An arginine set among the glutamates of a helix is the most distinctive residue of this site, a largely acidic surface on a NUDIX domain-containing protein from Bacillota. The binder is an antibody Fv. All structures and effects on binding here are computed, not measured, and reflect how a structure prediction model judges the interface.

Target sequence: MIKAIIIRNEKILLGKRNGTYQGKWCIPCGYVEWGEDVYDAVKRELLEETGLIIEPLDVYTVLSNFHNEEQHTVGIWFMAKEGGGELLVGDDLKEVRFFSFDDLPELAFPTDRVVLKRLKEDKLIC

Starting design: VH: QVQLVQSGAEVKKPGSSVKVSCKASGYPSPNLRISWVRQAPGQGLEYLGYIRTMFGTINYNDKFKGRVTITADKSTSTAYMELSSLRSEDTAVYYCARVVYRPGRGPNVVWGQGTMVTVSS VL: DVVMTQSPLSLPVTLGQPASISCRSSQSFLSSDRLRYFYWFQQRPGQSPRRLIYKVSIRASGVPDRFSGSGSGTDFTLKISRVEAEDVGVYYCMQNLLRRYTFGQGTKLEIK

Modelled complex:
């Protein structure tokens, strides 16, 4: 599971899910496809789900996801910089929006809450 | 190497349904992502929809107005496309397809062999 | 809703002569990241389509160098410098930027 942290004016981009965990919000995410480089996968998923063109930067953190008993995954959260494009939801998300920490919506994944708390503590989001 | 193997040709009567299978092989992946396209005799390629299992995402071409149902079985790496209320104009070759990545070779679209569905009285 | 429009729809060509096929998209592909979602496919009689050109201008493995692709924005071109008998078939432009496939109408290339 690869994820992109995109911050604009101390707010983080979240997406409202359309499929699994429908109606709950997540840091935009996806899987690395067979034979795909991880940085290409992050760029592809963000473009396909949000319309944004991004440059993945450093890995912010790596966490284990245990919330689905039938599928344990490793999450990799990349810091990312916007390089253009227009916000345009794909089929996986109903909506995309920037949030402050104090106005966070209902989150789909507990590990995203851990990451959001760290971003707040690191003063990257308000 | 990824291969898509489809079920055999079918002859159907108007008003019935057809269900075409597409089995993916060539590498293990829980993320089954299959698109469906058809081609009527002498006509161009027409998109029907896609499924992405790990996200629970399905998209349908609105032209078919709920006549198309796409499902998947992750345990067998098989996707299914069912077209209901068949009409003579639904006579076509039905393809499944997916994008595959290879280092240094860019994205490729891998196609199944096609399934001929004939709708006749 | 993206619409892809090909011209011409029928292309009779003498062996050894050049051929050119145009594709216009209703959606702009100005960014290099978006260009990776633009393809040309070749469909020979009785076969599944095959990837000819990806990312607008990059030939797929095994495609002869007489095929070339170009374009940006909304206008794209496939060229064959010298048509050979094996080039008979239908050529499609395609995009899948948001995972949904959109095809041009197809251009049927025939030998005169």
């Amino acid at each position: 599971m690869i994820k992109a942290i995109i911050i604009r004016n101390e707010k983080i981009l979240l997406g409202k899910r359309n499929g699994t965990y429908q109606g709950k919000w997540c840091i935009p995410c996806g899987y690395v496809e067979w034979g795909e480089d991880v940085y290409d996968a992050v760029k592809r998923e963000l473009l396909e789900e949000t319309g944004l063109i991004i440059e993945p930067l450093d890995v912010y953190t790596v966490l284990s996801n245990f919330h689905n008993e039938e599928q344990h995954t490793v999450g990799i959260w990349f810091m990312a910089k916007e390089g253009g494009g227009e916000l345009l939801v794909g089929d996986d998300l109903k909506e995309v929006r920037f949030f402050s920490f104090d106005d966070l919506p209902e989150l789909a994944f507990p590990t995203d809450r851990v990451v959001l708390k760290r971003l707040k503590e690191d003063k990257l989001i308000c | 190497q990824v291969q898509l193997v489809q079920s055999g040709a079918e002859v159907k009567k108007p008003g019935s349904s057809v269900k075409v299978s597409c089995k993916a092989s060539g590498y293990p992946s829980p993320n089954l992502r299959i698109s469906w396209v058809r081609q009527a005799p002498g006509q161009g390629l027409e998109y029907l929809g896609y499924i992405r299992t790990m996200f629970g995402t399905i998209n349908y071409n609105d032209k078919f107005k709920g006549r198309v149902t796409i499902t998947a079985d992750k345990s067998t790496s098989t996707a299914y496309m069912e077209l209901s209320s068949l009409r003579s104009e639904d006579t076509a070759v039905y393809y499944c397809a997916r994008v595959v990545y290879r280092p240094g070779r860019g994205p490729n679209v891998v196609w199944g062999q096609g399934t001929m569905v004939t709708v006749s009285s | 809703d993206v619409v892809m429009t090909q011209s011409p729809l029928s292309l009779p060509v003498t062996l050894g002569q050049p051929a050119s096929i145009s594709c216009r998209s209703s959606q702009s592909f100005l960014s290099s990241d978006r260009l990776r979602y633009f393809y040309w496919f070749q469909q020979r009689p009785g076969q599944s389509p095959r990837r000819l050109i990806y990312k607008v201008s990059i030939r797929a493995s095994g495609v002869p160098d007489r095929f070339s692709g170009s374009g940006s924005g909304t206008d794209f071109t496939l060229k064959i410098s010298r048509v050979e008998a094996e080039d008979v078939g239908v050529y499609y432009c395609m995009q899948n930027l948001l995972r949904r496939y959109t095809f041009g109408q197809g251009t049927k290339l025939e030998i005169k």

Numbering runs sequentially along each chain. Binder residues carry VH or VL, and all others belong to the target. That arginine, R44, shares its helix with E45, L47, E48 and E49, while nearby loops supply Y31, E33, D91 and D92. Each variant is compared with the reference, the best design so far, which at first is the starting design.

## Variant 1: VH R52→G + VH Y101→F

This pair comes out far behind in the prediction. In the reference, VH R52 of CDR-H2 forms salt bridges with E45, E49 and D92, and VH Y101 of CDR-H3 rests against E33, E36 and R44. The variant cannot be placed reliably on the target. Removing a positive charge from that acidic cluster is a plausible cause, but the two changes cannot be judged separately.

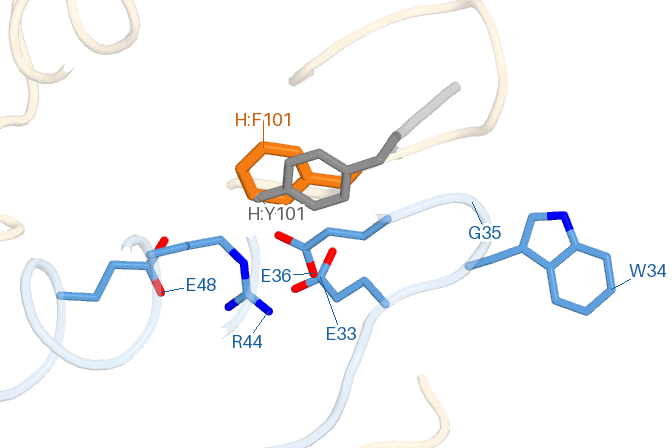
VH Y101→F, with the old side chain gray, the new one orange and target residues, including E33, E36 and R44, blue. Here and below, any dashes link polar atoms that lie close in one sampled model; only those that persist from model to model count as bonds in the text.

## Variant 2: VL L98→R

Predicted affinity is much higher with this CDR-L3 change. The leucine simply leans on E48, whereas the arginine hydrogen-bonds to the backbone of L47, L88 and V89 and packs against L88. Its length and hydrogen-bond donors probably let it span the carbonyls of the helix and the neighbouring loop. Although VH R52 loses its salt bridge to E49, this variant becomes the reference.

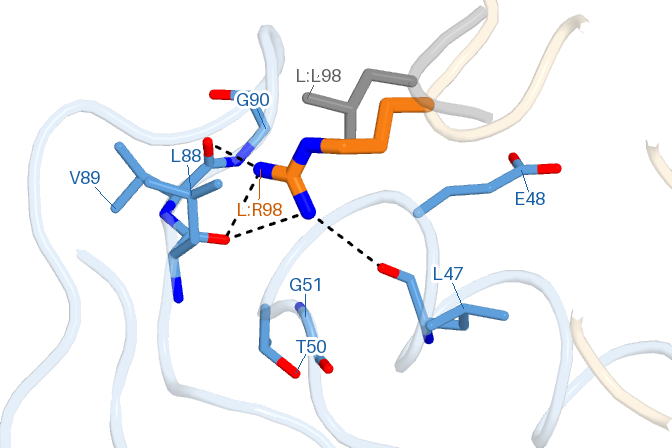
VL L98→R beside target L47, E48, L88 and V89.

## Variant 3: VH G56→Y

With tyrosine here in CDR-H2, the design is expected to be a weaker binder. Like the glycine, the ring only grazes G19 and T20, so its bulk adds no real contact. Elsewhere, VH F55 gains packing against M1 and VH N31 loses its hydrogen bond to E33. The loop may prefer glycine's backbone freedom, and glycine stays.

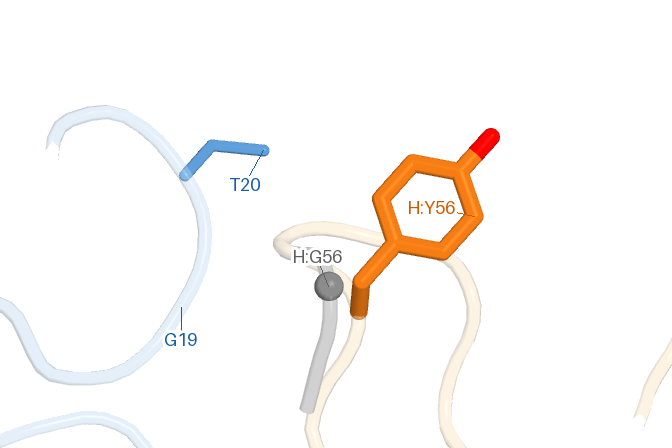
VH G56→Y near target G19 and T20.

## Variant 4: VL R98→Q

Glutamine leaves predicted affinity much lower. It keeps the backbone hydrogen bond to V89 but gives up those to L47 and L88, along with the packing on L88. VH Y101 also loses contact with R44. Polarity alone seems insufficient: neither glutamine nor leucine has the reach or charge of the arginine, which is retained.

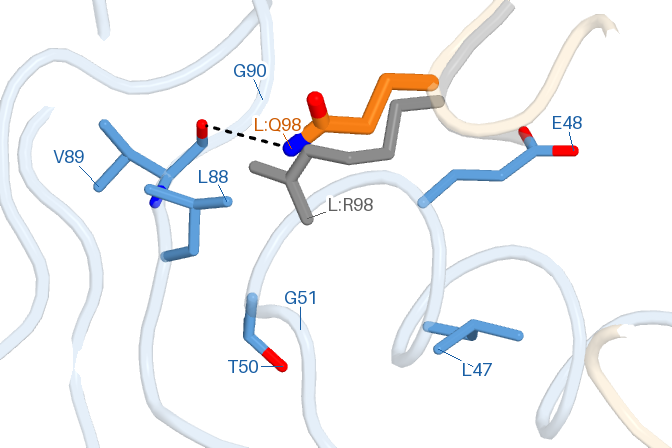
VL R98→Q with target L47, L88 and V89.

## Variant 5: VH Y50→T

The prediction puts this variant far behind the reference. VH Y50, in CDR-H2, both packs against D91 and hydrogen-bonds to it. With threonine, no dependable binding arrangement emerges. Threonine also has a hydroxyl, but presumably holds it too close to the backbone to reach the aspartate.

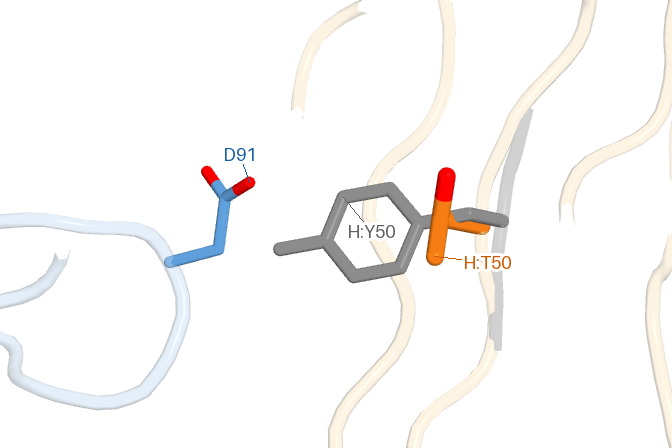
VH Y50→T next to target D91.

## Variant 6: VH N31→K + VL Y37→Q

A weaker binder is expected from these changes. VH N31 in CDR-H1 hydrogen-bonds to E33, while VL Y37 in CDR-L1 lies against L47 and E48 and hydrogen-bonds to the latter. Neither replacement holds a lasting contact, and either loss could be responsible. Even on an acidic surface, an added lysine does not necessarily find a partner.

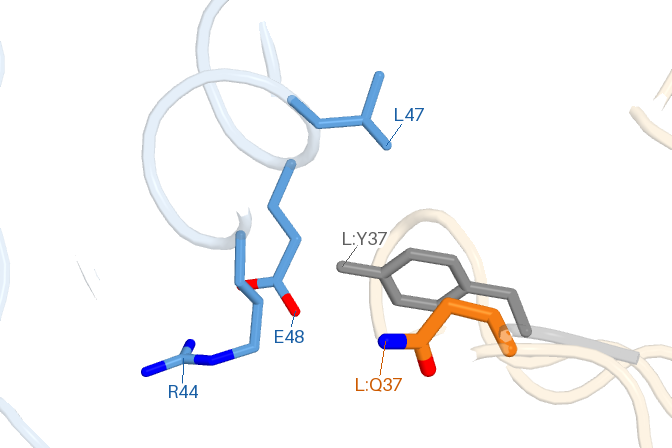
VL Y37→Q facing target R44, L47 and E48.

## Variant 7: VH Y101→W

The larger ring comes out behind in the prediction. Tryptophan lies against E33, E36 and R44 just as tyrosine does, so the contacts do not explain the difference. The reference still carries only VL L98→R.

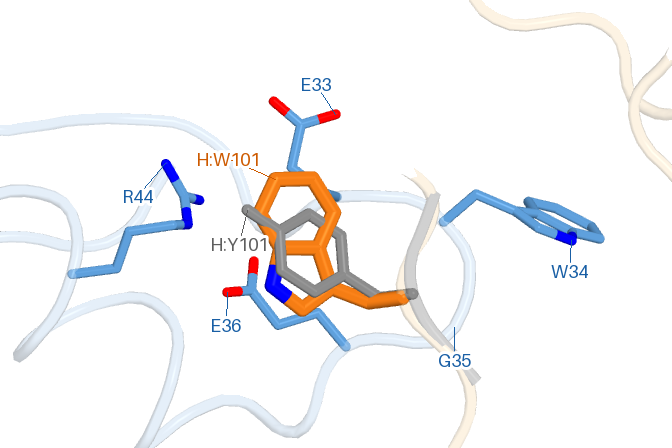
VH Y101→W among target E33, E36 and R44.

## Variant 8: VH M54→G + VL R34→Y

Together these changes come out ahead in the prediction. VL R34 in CDR-L1 only brushes the area around L47 and I53, whereas tyrosine packs against both, a sensible match of ring and hydrophobic side chains. In CDR-H2, the packing of VH M54 on Y31 gives way to a hydrogen bond from the glycine backbone to T20. VH N31 now leans on Y31 instead of bonding to E33. Either change could supply the gain, and both enter the reference.

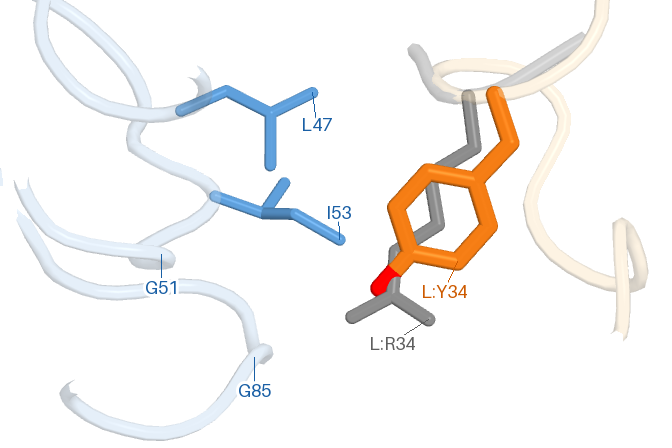
VL R34→Y beside target L47, G51, I53 and G85.

## Variant 9: VH N31→D

Predicted affinity is higher with aspartate. It keeps the packing against Y31 but places a negative charge near E33 and E45, which would ordinarily be a cost. The benefit may be indirect: VH P30 now packs against Y31, VH R33 gains a salt bridge with E45, and VH R52 regains the one with E49. The change is carried forward.

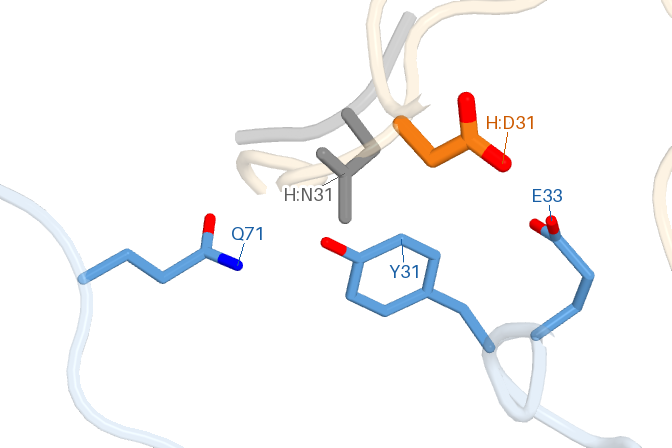
VH N31→D with target Y31, E33 and Q71.

## Variant 10: VH R33→K + VL R36→N

This variant is expected to be a stronger binder. In CDR-H1, VH K33 keeps the arginine's salt bridge to E33, loses that to E45 and remains near R44. In CDR-L1, VL R36 pairs with E36 but also sits close to R44, while the asparagine makes no consistent contact. Less positive charge around R44 might outweigh the lost salt bridges, though neither change is tested alone. Both join the reference.

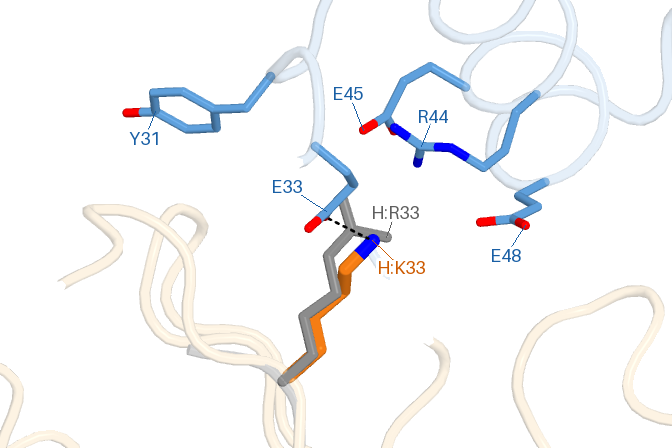
VH R33→K near target E33, R44, E45 and E48.

## Variant 11: VH R52→K + VL R98→Q

Here predicted affinity is far lower. VH K52 still pairs with E49 and D92 but no longer with E45. VL Q98 keeps the backbone hydrogen bonds that the reference arginine makes to E48 and L88, but loses the one to V89. Because glutamine alone is very costly in variant 4, it may account for much of the drop, leaving the lysine's share uncertain.

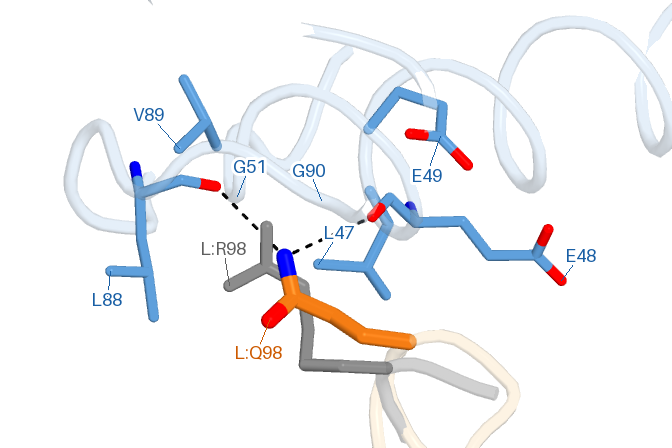
VL R98→Q alongside target E48, L88 and V89.

## Variant 12: VL S31→I

The prediction is about level with the reference. Serine at this CDR-L1 position hardly reaches I53, and isoleucine packs against it. The extra hydrophobic contact brings no evident benefit, perhaps because VL Y34 already covers I53, and it is not kept.

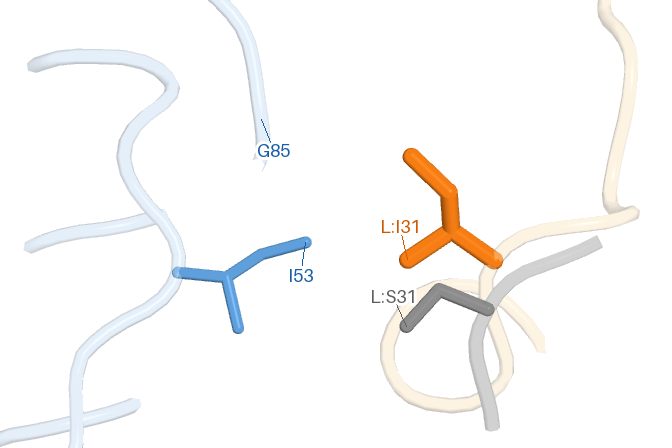
VL S31→I near target I53 and G85.

## Variant 13: VH N59→Y + VL Y34→Q

Predicted affinity is essentially unchanged. VH Y59 in CDR-H2 only skims D91, as the asparagine does, and VL Q34 packs against L47 and I53 like the tyrosine. This suggests that the patch does not require an aromatic ring, although the two changes could offset each other. The reference stands.

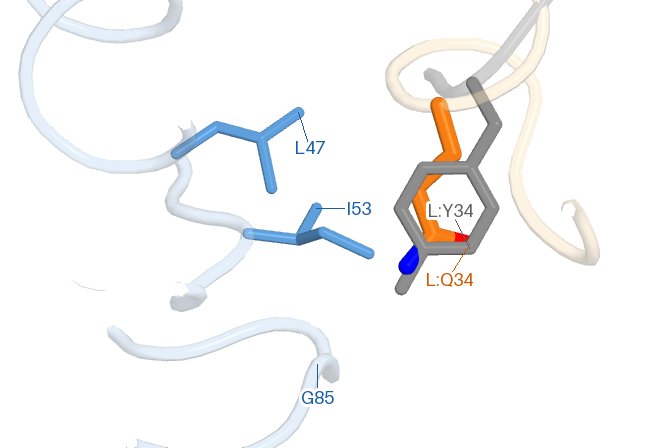
VL Y34→Q with target L47, I53 and G85.

## Variant 14: VH D31→I + VH Y50→F

A much weaker binder is expected. In the reference, VH D31 rests on Y31, and VH Y50 packs against D91 and hydrogen-bonds to it. The variant yields no trustworthy model of the complex. Phenylalanine lacks the hydroxyl for that bond, an explanation consistent with variant 5, but the isoleucine may also contribute.

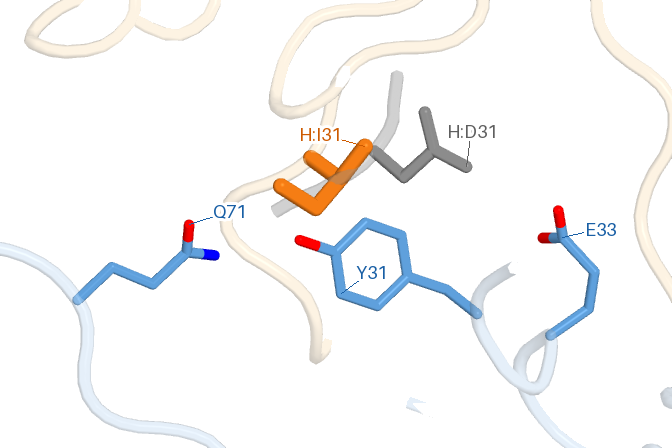
VH D31→I beside target Y31, E33 and Q71.

## The resulting design

The best design overall is variant 10, which comes out far ahead of the start in the prediction. It carries VH N31→D + VH R33→K + VH M54→G + VL R34→Y + VL R36→N + VL L98→R.

Final design: VH: QVQLVQSGAEVKKPGSSVKVSCKASGYPSPDLKISWVRQAPGQGLEYLGYIRTGFGTINYNDKFKGRVTITADKSTSTAYMELSSLRSEDTAVYYCARVVYRPGRGPNVVWGQGTMVTVSS VL: DVVMTQSPLSLPVTLGQPASISCRSSQSFLSSDYLNYFYWFQQRPGQSPRRLIYKVSIRASGVPDRFSGSGSGTDFTLKISRVEAEDVGVYYCMQNLRRRYTFGQGTKLEIK

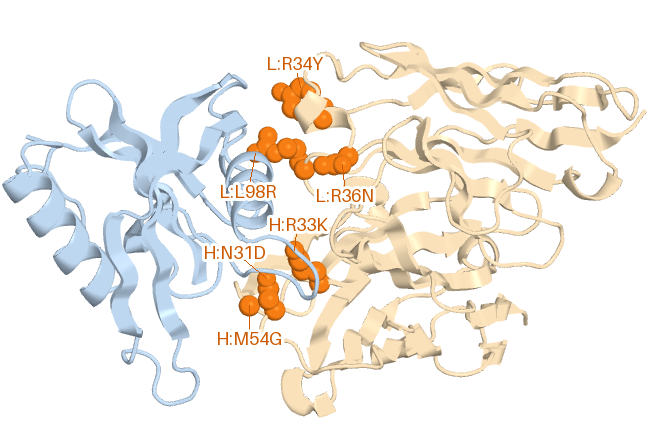
The whole final complex, with the target pale blue, the binder pale orange and the side chains that differ from the start as orange spheres.

## What this target wants

The predictions favor positive side chains with specific partners. The clearest case is VL R98, whose hydrogen bonds to the backbone of the helix and of L88 and V89 are not matched by leucine or glutamine. VH R52 and VL R99 engage the acidic cluster of E45, E49 and D92, VH K33 pairs with E33, and VL R100 pairs with D91.

Around these charges, the predictions favor tyrosines: VH Y50 against D91, VH Y101 against E33, E36 and R44, and probably VL Y37 against L47 and E48. At VL position 34, an uncharged side chain that covers L47 and I53 appears sufficient. Aspartate is preferred to asparagine at VH position 31 despite its acidic neighbours.

The changes to avoid are shortening VL R98 or VH Y50, adding bulk at VH G56 or VH Y101 and, less certainly, replacing VH R52. Extra positive charge appears unhelpful where it finds no partner or crowds R44.